Researcher: The target is a DarT domain-containing protein from Gammaproteobacteria.

Target sequence: MRDALKKYNVGCLWHFTDKRNVESIKKHGLLSWRELQRIGLAPAVPGGNQWSHDADGLSGVDNYVHLSFNQDNPMLYVAKRDKRIVDHVWLQIDLSVIGAETRYTDNVANKADVQMLDNNSAVATIDFEALFKFLDFRVEGNQERKNAAAKSEILVPVMVGIDKIKGL

Starting nanobody, numbered sequentially along the chain: QVQLVESGGGLVRPGGSLRLSCAASGSIFSRSVFGWYRQAPGKQRELVARIYTDGNALYADSVKGRFTISRDNAKNAVYLQMNSLKPEDTAVYYCNAEDILKPENDYWGQGTQVTVSS

In silico complex, binder last:
């Protein structure tokens, strides 16, 4: 996975959350929804992890921190439309969070039929060209291809330590 | 199947120190989150410390600065170093393990008694 991202000049991954969550993240790191519940910490506002809560039909998705490949993930719009996020921030996440236990989706993780991919399957499946390259929307199908790719997610088990979050 | 065995509990005077050990059997050690929990008589079980797969740790406020959780992947062991012990630290201490890939499968030890008394 890291080698594929390097080919596209990707320097970090992204996580969106409500600004009200930043102090908790500074104290505890970025925790999965399941870990927050387990240790008795509730976020001030459900943030970027909240769609894992909404996707209870996907067993175990709530135990992952959800990251984006870029800042184009449509779930930020959904979260703002639904007033779950009022004032958002994009956190820059170090690529070193990618390990053997990292999982991926080629669609939003709260979709009922979405499957988790391992590193090898994700490298073969995720549309990096549509994520990171210009696609001319005058070409038939390119806008749909771009929008589909933007739904792709990185799933980091349990937590992202504060040492992996730039500027915090 | 995973088994957790705690040791190192005992009776100690206030201000003393103890080191708890948790020996884990099974192949999931390196991908597990470990925790120490405690339960005093008539109280609910409470989190003391957790240690994640990358070595980051989280502590309850009541023990921060006094207790240190650590893990040794080569020995399949987790430790809780308890310094400056107080009577309110008296409890049964439990080791917990959770598989990050199968979070529904958590494992508990039988516990070890810690008693802090003058």
């Amino acid at each position: 996975m890291r080698d594929a991202l390097k080919k596209y000049n990707v320097g970090c991954l992204w996580h969106f959350t409500d600004k009200r969550n930043v102090e908790s993240i500074k104290k505890h790191g970025l925790l999965s929804w399941r870990e927050l519940q387990r240790i008795g910490l509730a976020p001030a506002v459900p943030g970027g992890n909240q769609w894992s809560h909404d996707a209870d039909g996907l067993s175990g998705v709530d135990n992952y921190v959800h990251l984006s490949f870029n800042q184009d993930n449509p779930m930020l719009y959904v979260a703002k439309r639904d007033k779950r996020i009022v004032d958002h921030v994009w956190l820059q996440i170090d690529l070193s969070v990618i390990g053997a236990e990292t999982r991926y989706t080629d669609n939003v993780a709260n979709k009922a039929d979405v499957q988790m991919l391992d590193n090898n399957s994700a490298v073969a499946t995720i549309d990096f060209e549509a994520l990171f390259k210009f696609l001319d929307f005058r070409v038939e199908g390119n806008q749909e291809r771009k929008n589909a790719a933007a739904k792709s997610e990185i799933l980091v088990p349990v937590m992202v330590g504060i040492d992996k979050i730039k500027g915090l | 199947q995973v088994q957790l065995v705690e040791s190192g509990g005992g009776l100690v005077r206030p201000g003393g120190s103890l080191r708890l050990s948790c020996a884990a059997s099974g192949s999931i050690f390196s991908r597990s989150v470990f925790g120490w929990y405690r339960q005093a008589p008539g109280k609910q079980r409470e989190l003391v410390a957790r240690i994640y797969t990358d070595g980051n740790a989280l502590y309850a406020d009541s023990v921060k600065g006094r207790f240190t959780i650590s893990r040794d992947n080569a020995k399949n062991a987790v430790y809780l170093q308890m310094n400056s012990l107080k009577p309110e630290d008296t409890a049964v201490y439990y080791c917990n393990a959770e598989d990050i890939l199968k979070p529904e499968n958590d494992y508990w030890g039988q516990g070890t008694q810690v008693t802090v008394s003058s």

Modeller: All structures and binding effects here are computed predictions that experiments would have to confirm.

Researcher: What does E98D do? The binder's E98, in CDR3, forms a salt bridge with target R38 and lies near the like-charged target E35.

Modeller: The predicted effect is neutral, so the starting design stays. D98 keeps the bridge and remains near E35, while binder R50 gains contact with target I39. Either acid seems able to reach R38.

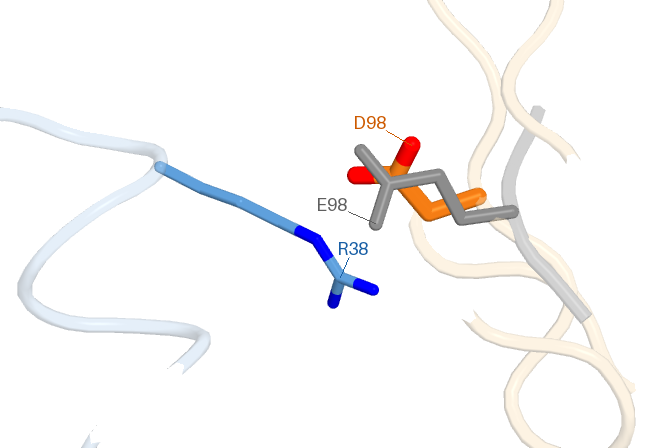
E98D beside target R38, with the old side chain gray, the new one orange and target residues blue. Each close-up shows one of several predicted models, with close polar atoms joined by dashes; a bond that most other predictions lack is treated as absent in the text.

Researcher: What about R50N+D54N+L58P+E104L? In CDR2, R50 pairs with target E35, D54 sits near target D163, and L58 rests against target H28 and I39. E104 in CDR3 grazes target R34.

Modeller: This mutant is predicted to destabilize the complex greatly, and no reliable binding pose emerges. Losing the R50 salt bridge or straining the backbone with proline could be responsible, but the mutations can't be judged separately.

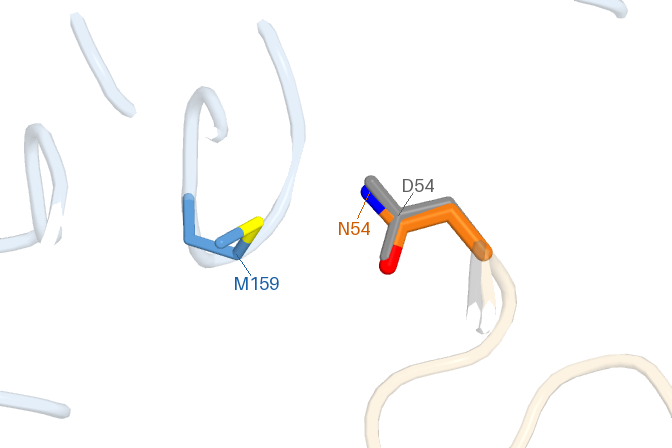
D54N near target M159, with the mutant laid onto the earlier design's pose.

Researcher: And Y52L+N56E+L58R+L101Q? Besides L58, that changes Y52, which hydrogen-bonds to target E35 and lies against target V158 and M159. Binder N56 also touches M159, and binder L101 touches target E101.

Modeller: The predicted effect is strongly negative, with no dependable placement on the target. Plausible causes include the missing tyrosine hydroxyl and the charges introduced beside greasy target side chains.

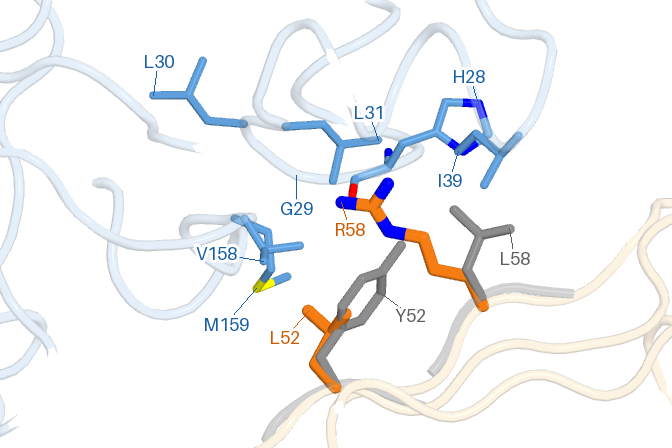
L58R and Y52L laid onto the earlier pose, near target H28, L31, I39, V158 and M159.

Researcher: How does P103G fare? That CDR3 proline nestles against target R34 and N63.

Modeller: It is predicted to destabilize the complex. Glycine makes no lasting contact, and a new salt bridge from binder E104 to R34 doesn't compensate. The ring probably supplies both contact surface and loop stiffness.

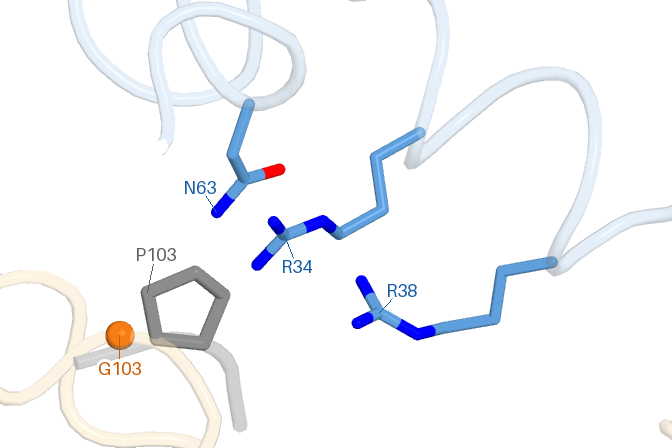
P103G with target R34, R38 and N63.

Researcher: Take E98W+I100S+P103D+E104Q, all in CDR3. I100 lies against target E101, P157 and V158, and its backbone hydrogen-bonds to target N63. The other three face target R34 or R38.

Modeller: A large negative effect is predicted, and the pose becomes uncertain. The acid that pairs with R38, a hydrophobic side chain and the proline all go at once, so any of them could matter.

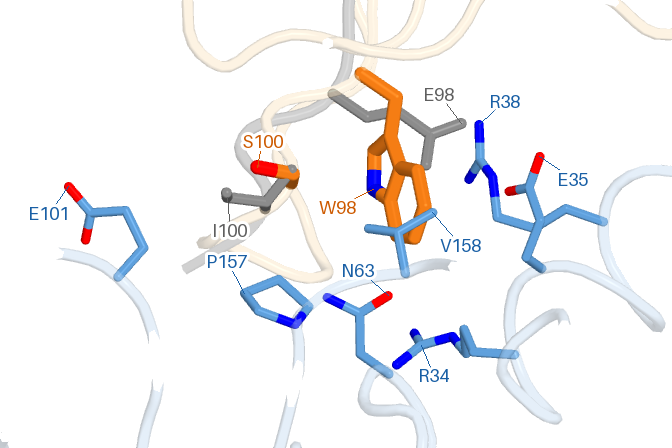
E98W and I100S among target R34, E35, R38, N63, E101, P157 and V158.

Researcher: What if P103V puts a branched side chain where the proline meets target R34 and N63?

Modeller: The predicted effect is negative. Valine reaches both residues, but the binder shifts on the target. Touching the same partners seems insufficient without proline's particular geometry.

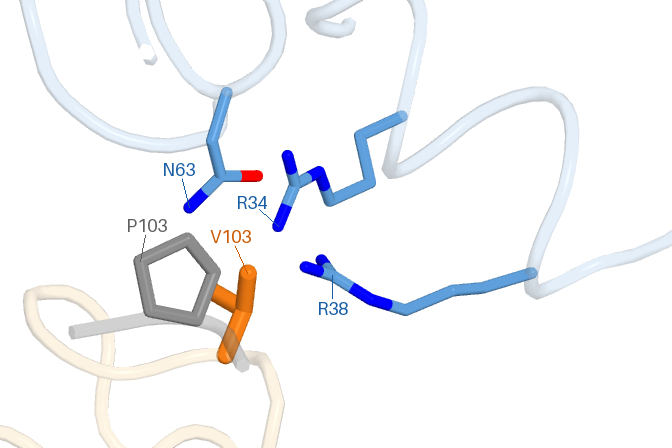
P103V with target R34, R38 and N63.

Researcher: Next is Y52K+N56K+L101K+P103W. It alters the CDR2 contacts with target E35, V158 and M159, and the CDR3 contacts with target E101, R34 and N63.

Modeller: The complex is predicted to be heavily destabilized, with no trustworthy pose. Lysines might seem suited to the target's glutamates, but they likely replace close packing poorly, and tryptophan may crowd the proline's site. Their individual shares are unknown.

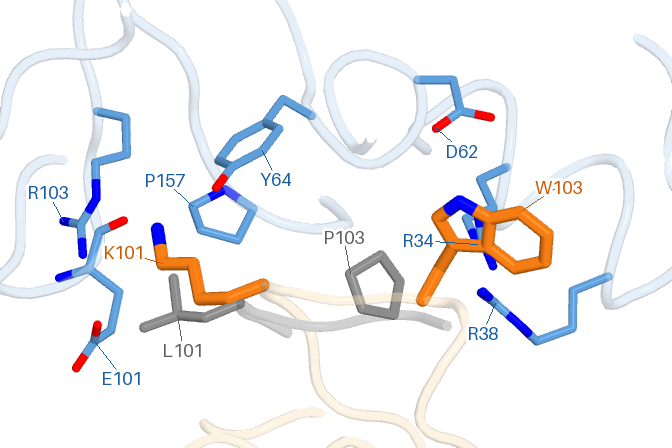
P103W and L101K laid onto the earlier pose, near target R34, R38, Y64, E101, R103 and P157.

Researcher: What about A57T? This CDR2 alanine has no persistent contact with the target.

Modeller: Essentially no change is predicted, and the mutation isn't kept. Threonine makes no regular contact either, which probably explains the tolerance.

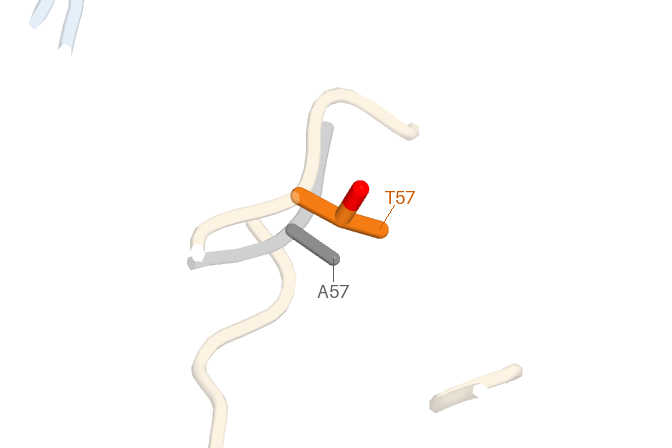
A57T, with no target residue close enough to be drawn.

Researcher: And I100L, at the residue lying against target E101, P157 and V158 and bonding to target N63?

Modeller: The predicted effect is severely negative. Leucine is just as large and hydrophobic, yet the binder no longer has a reliable pose. Isoleucine branches closer to the backbone, so its shape may be needed to fit this surface or hold the loop, though no new contacts are available to confirm that.

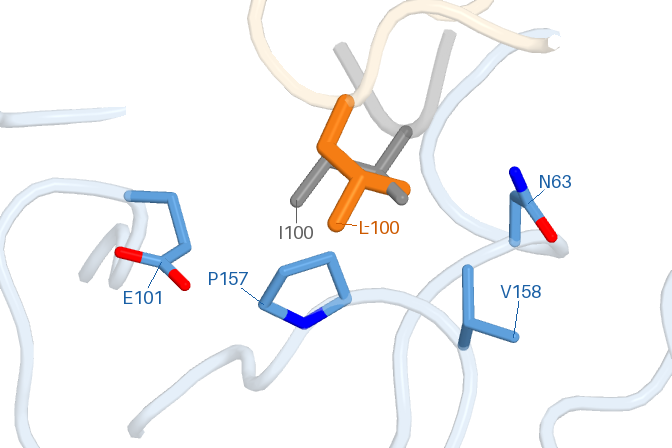
I100L with target N63, E101, P157 and V158.

Researcher: Does P103A differ from the other replacements of the proline beside target R34 and N63?

Modeller: It too is predicted to destabilize the complex. Alanine still touches both, but the backbone hydrogen bond from binder I100 to N63 disappears. With glycine, valine and alanine all falling short, I infer that proline helps shape CDR3.

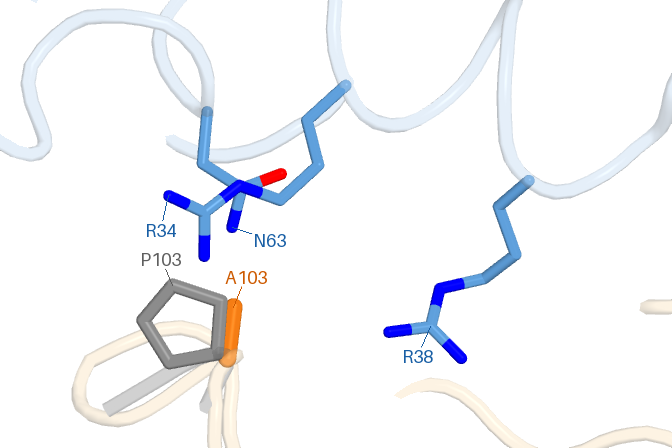
P103A with target R34, R38 and N63.

Researcher: Consider V33I+L58F+I100A+L101F. V33 in CDR1 touches target V158, L58 meets target H28 and I39, and I100 and L101 share target E101.

Modeller: The predicted effect is very negative, and the binder has no well-defined position. Given its sensitivity to leucine, position 100 is my main suspect, but this mutant doesn't isolate it. The starting design remains the best design so far.

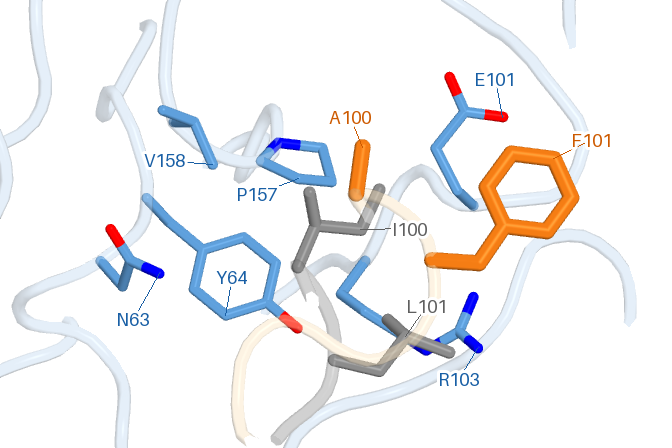
I100A and L101F near target N63, Y64, E101, R103, P157 and V158.

Researcher: What does L58F do alone, where the leucine rests on target H28 and I39?

Modeller: It is predicted to stabilize the complex, giving a new best design so far. F58 keeps both partners, and its broad ring probably covers the histidine and isoleucine better. Nearby, binder R50 now presses against target R38, while binder E98 loses its packing there but keeps the salt bridge. A useful mutation can thus be hidden within an unfavorable combination.

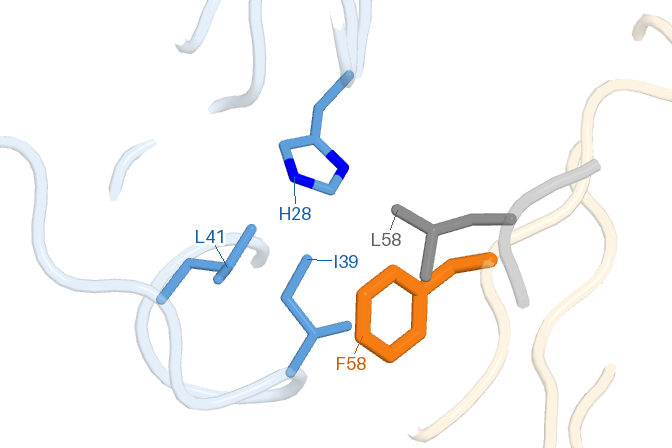
L58F with target H28, I39 and L41.

Researcher: With F58 in place, what about D106R? This CDR3 aspartate doesn't regularly touch the target.

Modeller: Here the predicted effect is positive, and R106 joins the best design so far. It lies against target R38 despite their shared charge. Arginines can stack their flat ends, and the added contact may outweigh the repulsion, but that is an inference.

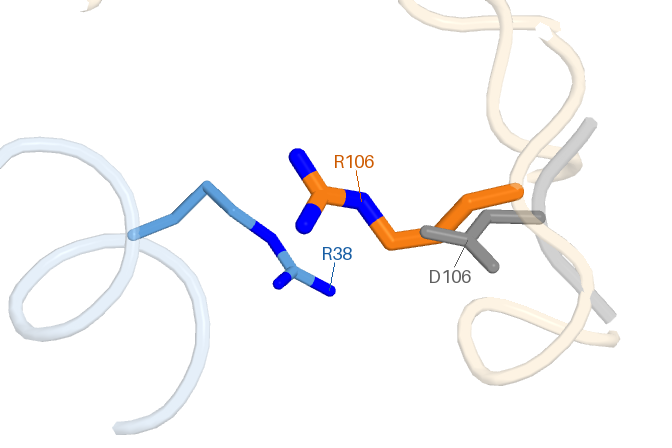
D106R beside target R38.

Researcher: On top of those comes S32F+D54N+A57T+E98D. S32 in CDR1 and A57 make no stable contact, D54 is near target D163, and E98 bridges to target R38 close to target E35.

Modeller: Together they are predicted to stabilize the complex, so all four are carried forward. F32 and T57 still lack steady partners, and N54 brushes target M159 and G161. D98 keeps its bridge but is no longer close to E35, against which binder R50 now packs. Less repulsion between acids could explain the gain. However, A57T and E98D were each neutral in the starting design, and no single mutation can take the credit.

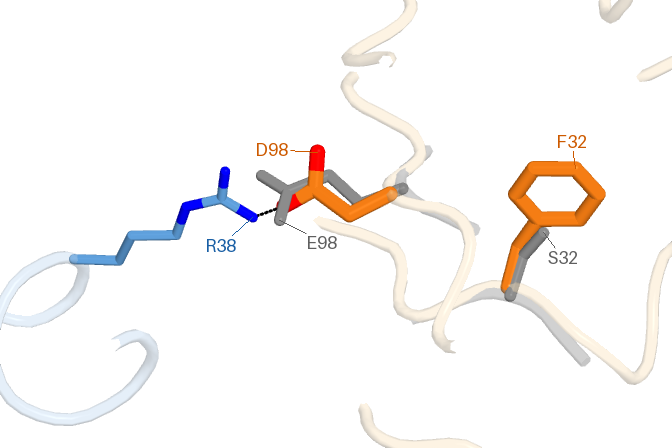
E98D and S32F, with target R38.

Researcher: How about R31H+Y52W+F58Y+R106Y? R31 in CDR1 just reaches target E101. Y52 contacts target E35, V158 and M159, F58 covers target H28 and I39, and R106 meets target R38.

Modeller: Strong destabilization of the complex is predicted, with no credible pose, so these are dropped. Tryptophan may be too bulky at 52, or a hydroxyl unwelcome at 58, but the cause is unresolved.

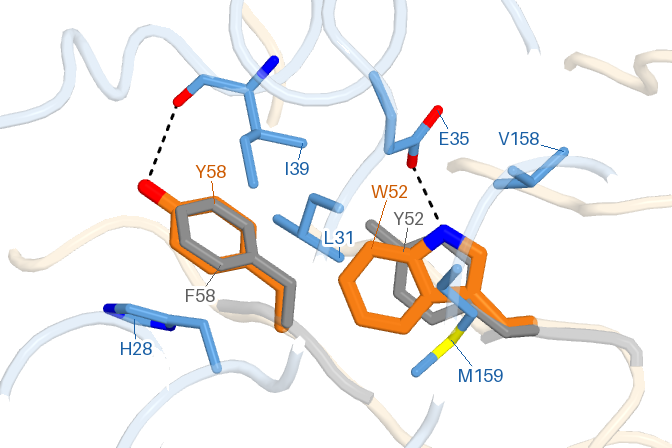
Y52W and F58Y near target H28, L31, E35, I39, V158 and M159.

Researcher: And Y52V by itself, replacing the tyrosine that bonds to target E35 and lies on target V158 and M159?

Modeller: The predicted effect is negative. Valine retains V158 and M159 but loses E35 altogether. Binder R50 trades its packing on E35 for target R38, and binder F58 loses target H28. Tyrosine apparently links the hydrophobic patch to the acid while helping to position its neighbors.

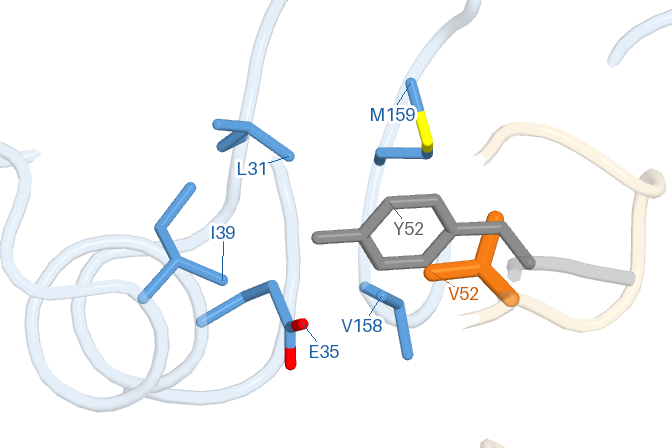
Y52V with target L31, E35, I39, V158 and M159.

Researcher: What happens with E104S? In the best design so far, E104 forms a salt bridge with target R34.

Modeller: The predicted effect is about neutral, so E104 stays. Serine only skims R34, which suggests that this bridge adds little, perhaps because water competes for it.

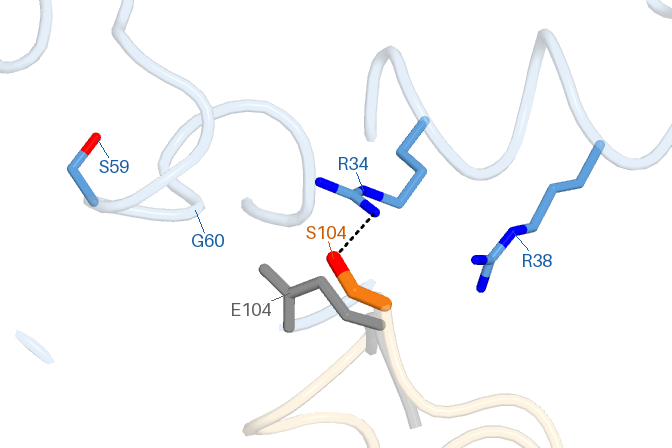
E104S with target R34, R38, S59 and G60.

Researcher: Which design comes out best overall?

Modeller: The one carrying S32F+D54N+A57T+L58F+E98D+D106R. Its predicted effect relative to the start is strongly positive, and its modelled interface is confident.

Final sequence: QVQLVESGGGLVRPGGSLRLSCAASGSIFSRFVFGWYRQAPGKQRELVARIYTNGNTFYADSVKGRFTISRDNAKNAVYLQMNSLKPEDTAVYYCNADDILKPENRYWGQGTQVTVSS

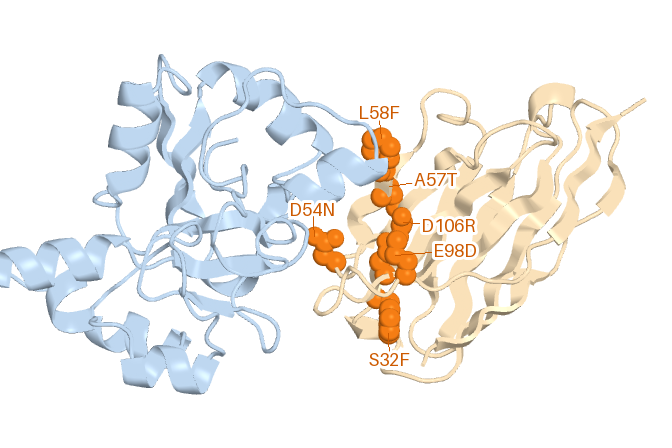
The final complex, with the target pale blue, the binder pale orange and side chains that differ from the start as orange spheres.

Researcher: So what does this target want from a binder?

Modeller: The predictions favor closely fitted hydrophobic and aromatic side chains next to paired charges. In CDR3, they favor isoleucine at 100 against target P157 and V158, and proline at 103 against target R34 and N63. In CDR2, they favor tyrosine at 52, spanning target E35, V158 and M159, and phenylalanine at 58, over target H28 and I39.

Binder R50 pairs with target E35, while target R38 takes an acid at binder 98 and accommodates an arginine at 106. Binder V33, L47, N56 and L101 add contacts, though none is tested alone. Positions 57 and 104 look more forgiving, and removing acidic charge near target D163 may help.

The predictions argue against shrinking Y52, replacing P103, changing several contact residues at once, or assuming that leucine can stand in for I100.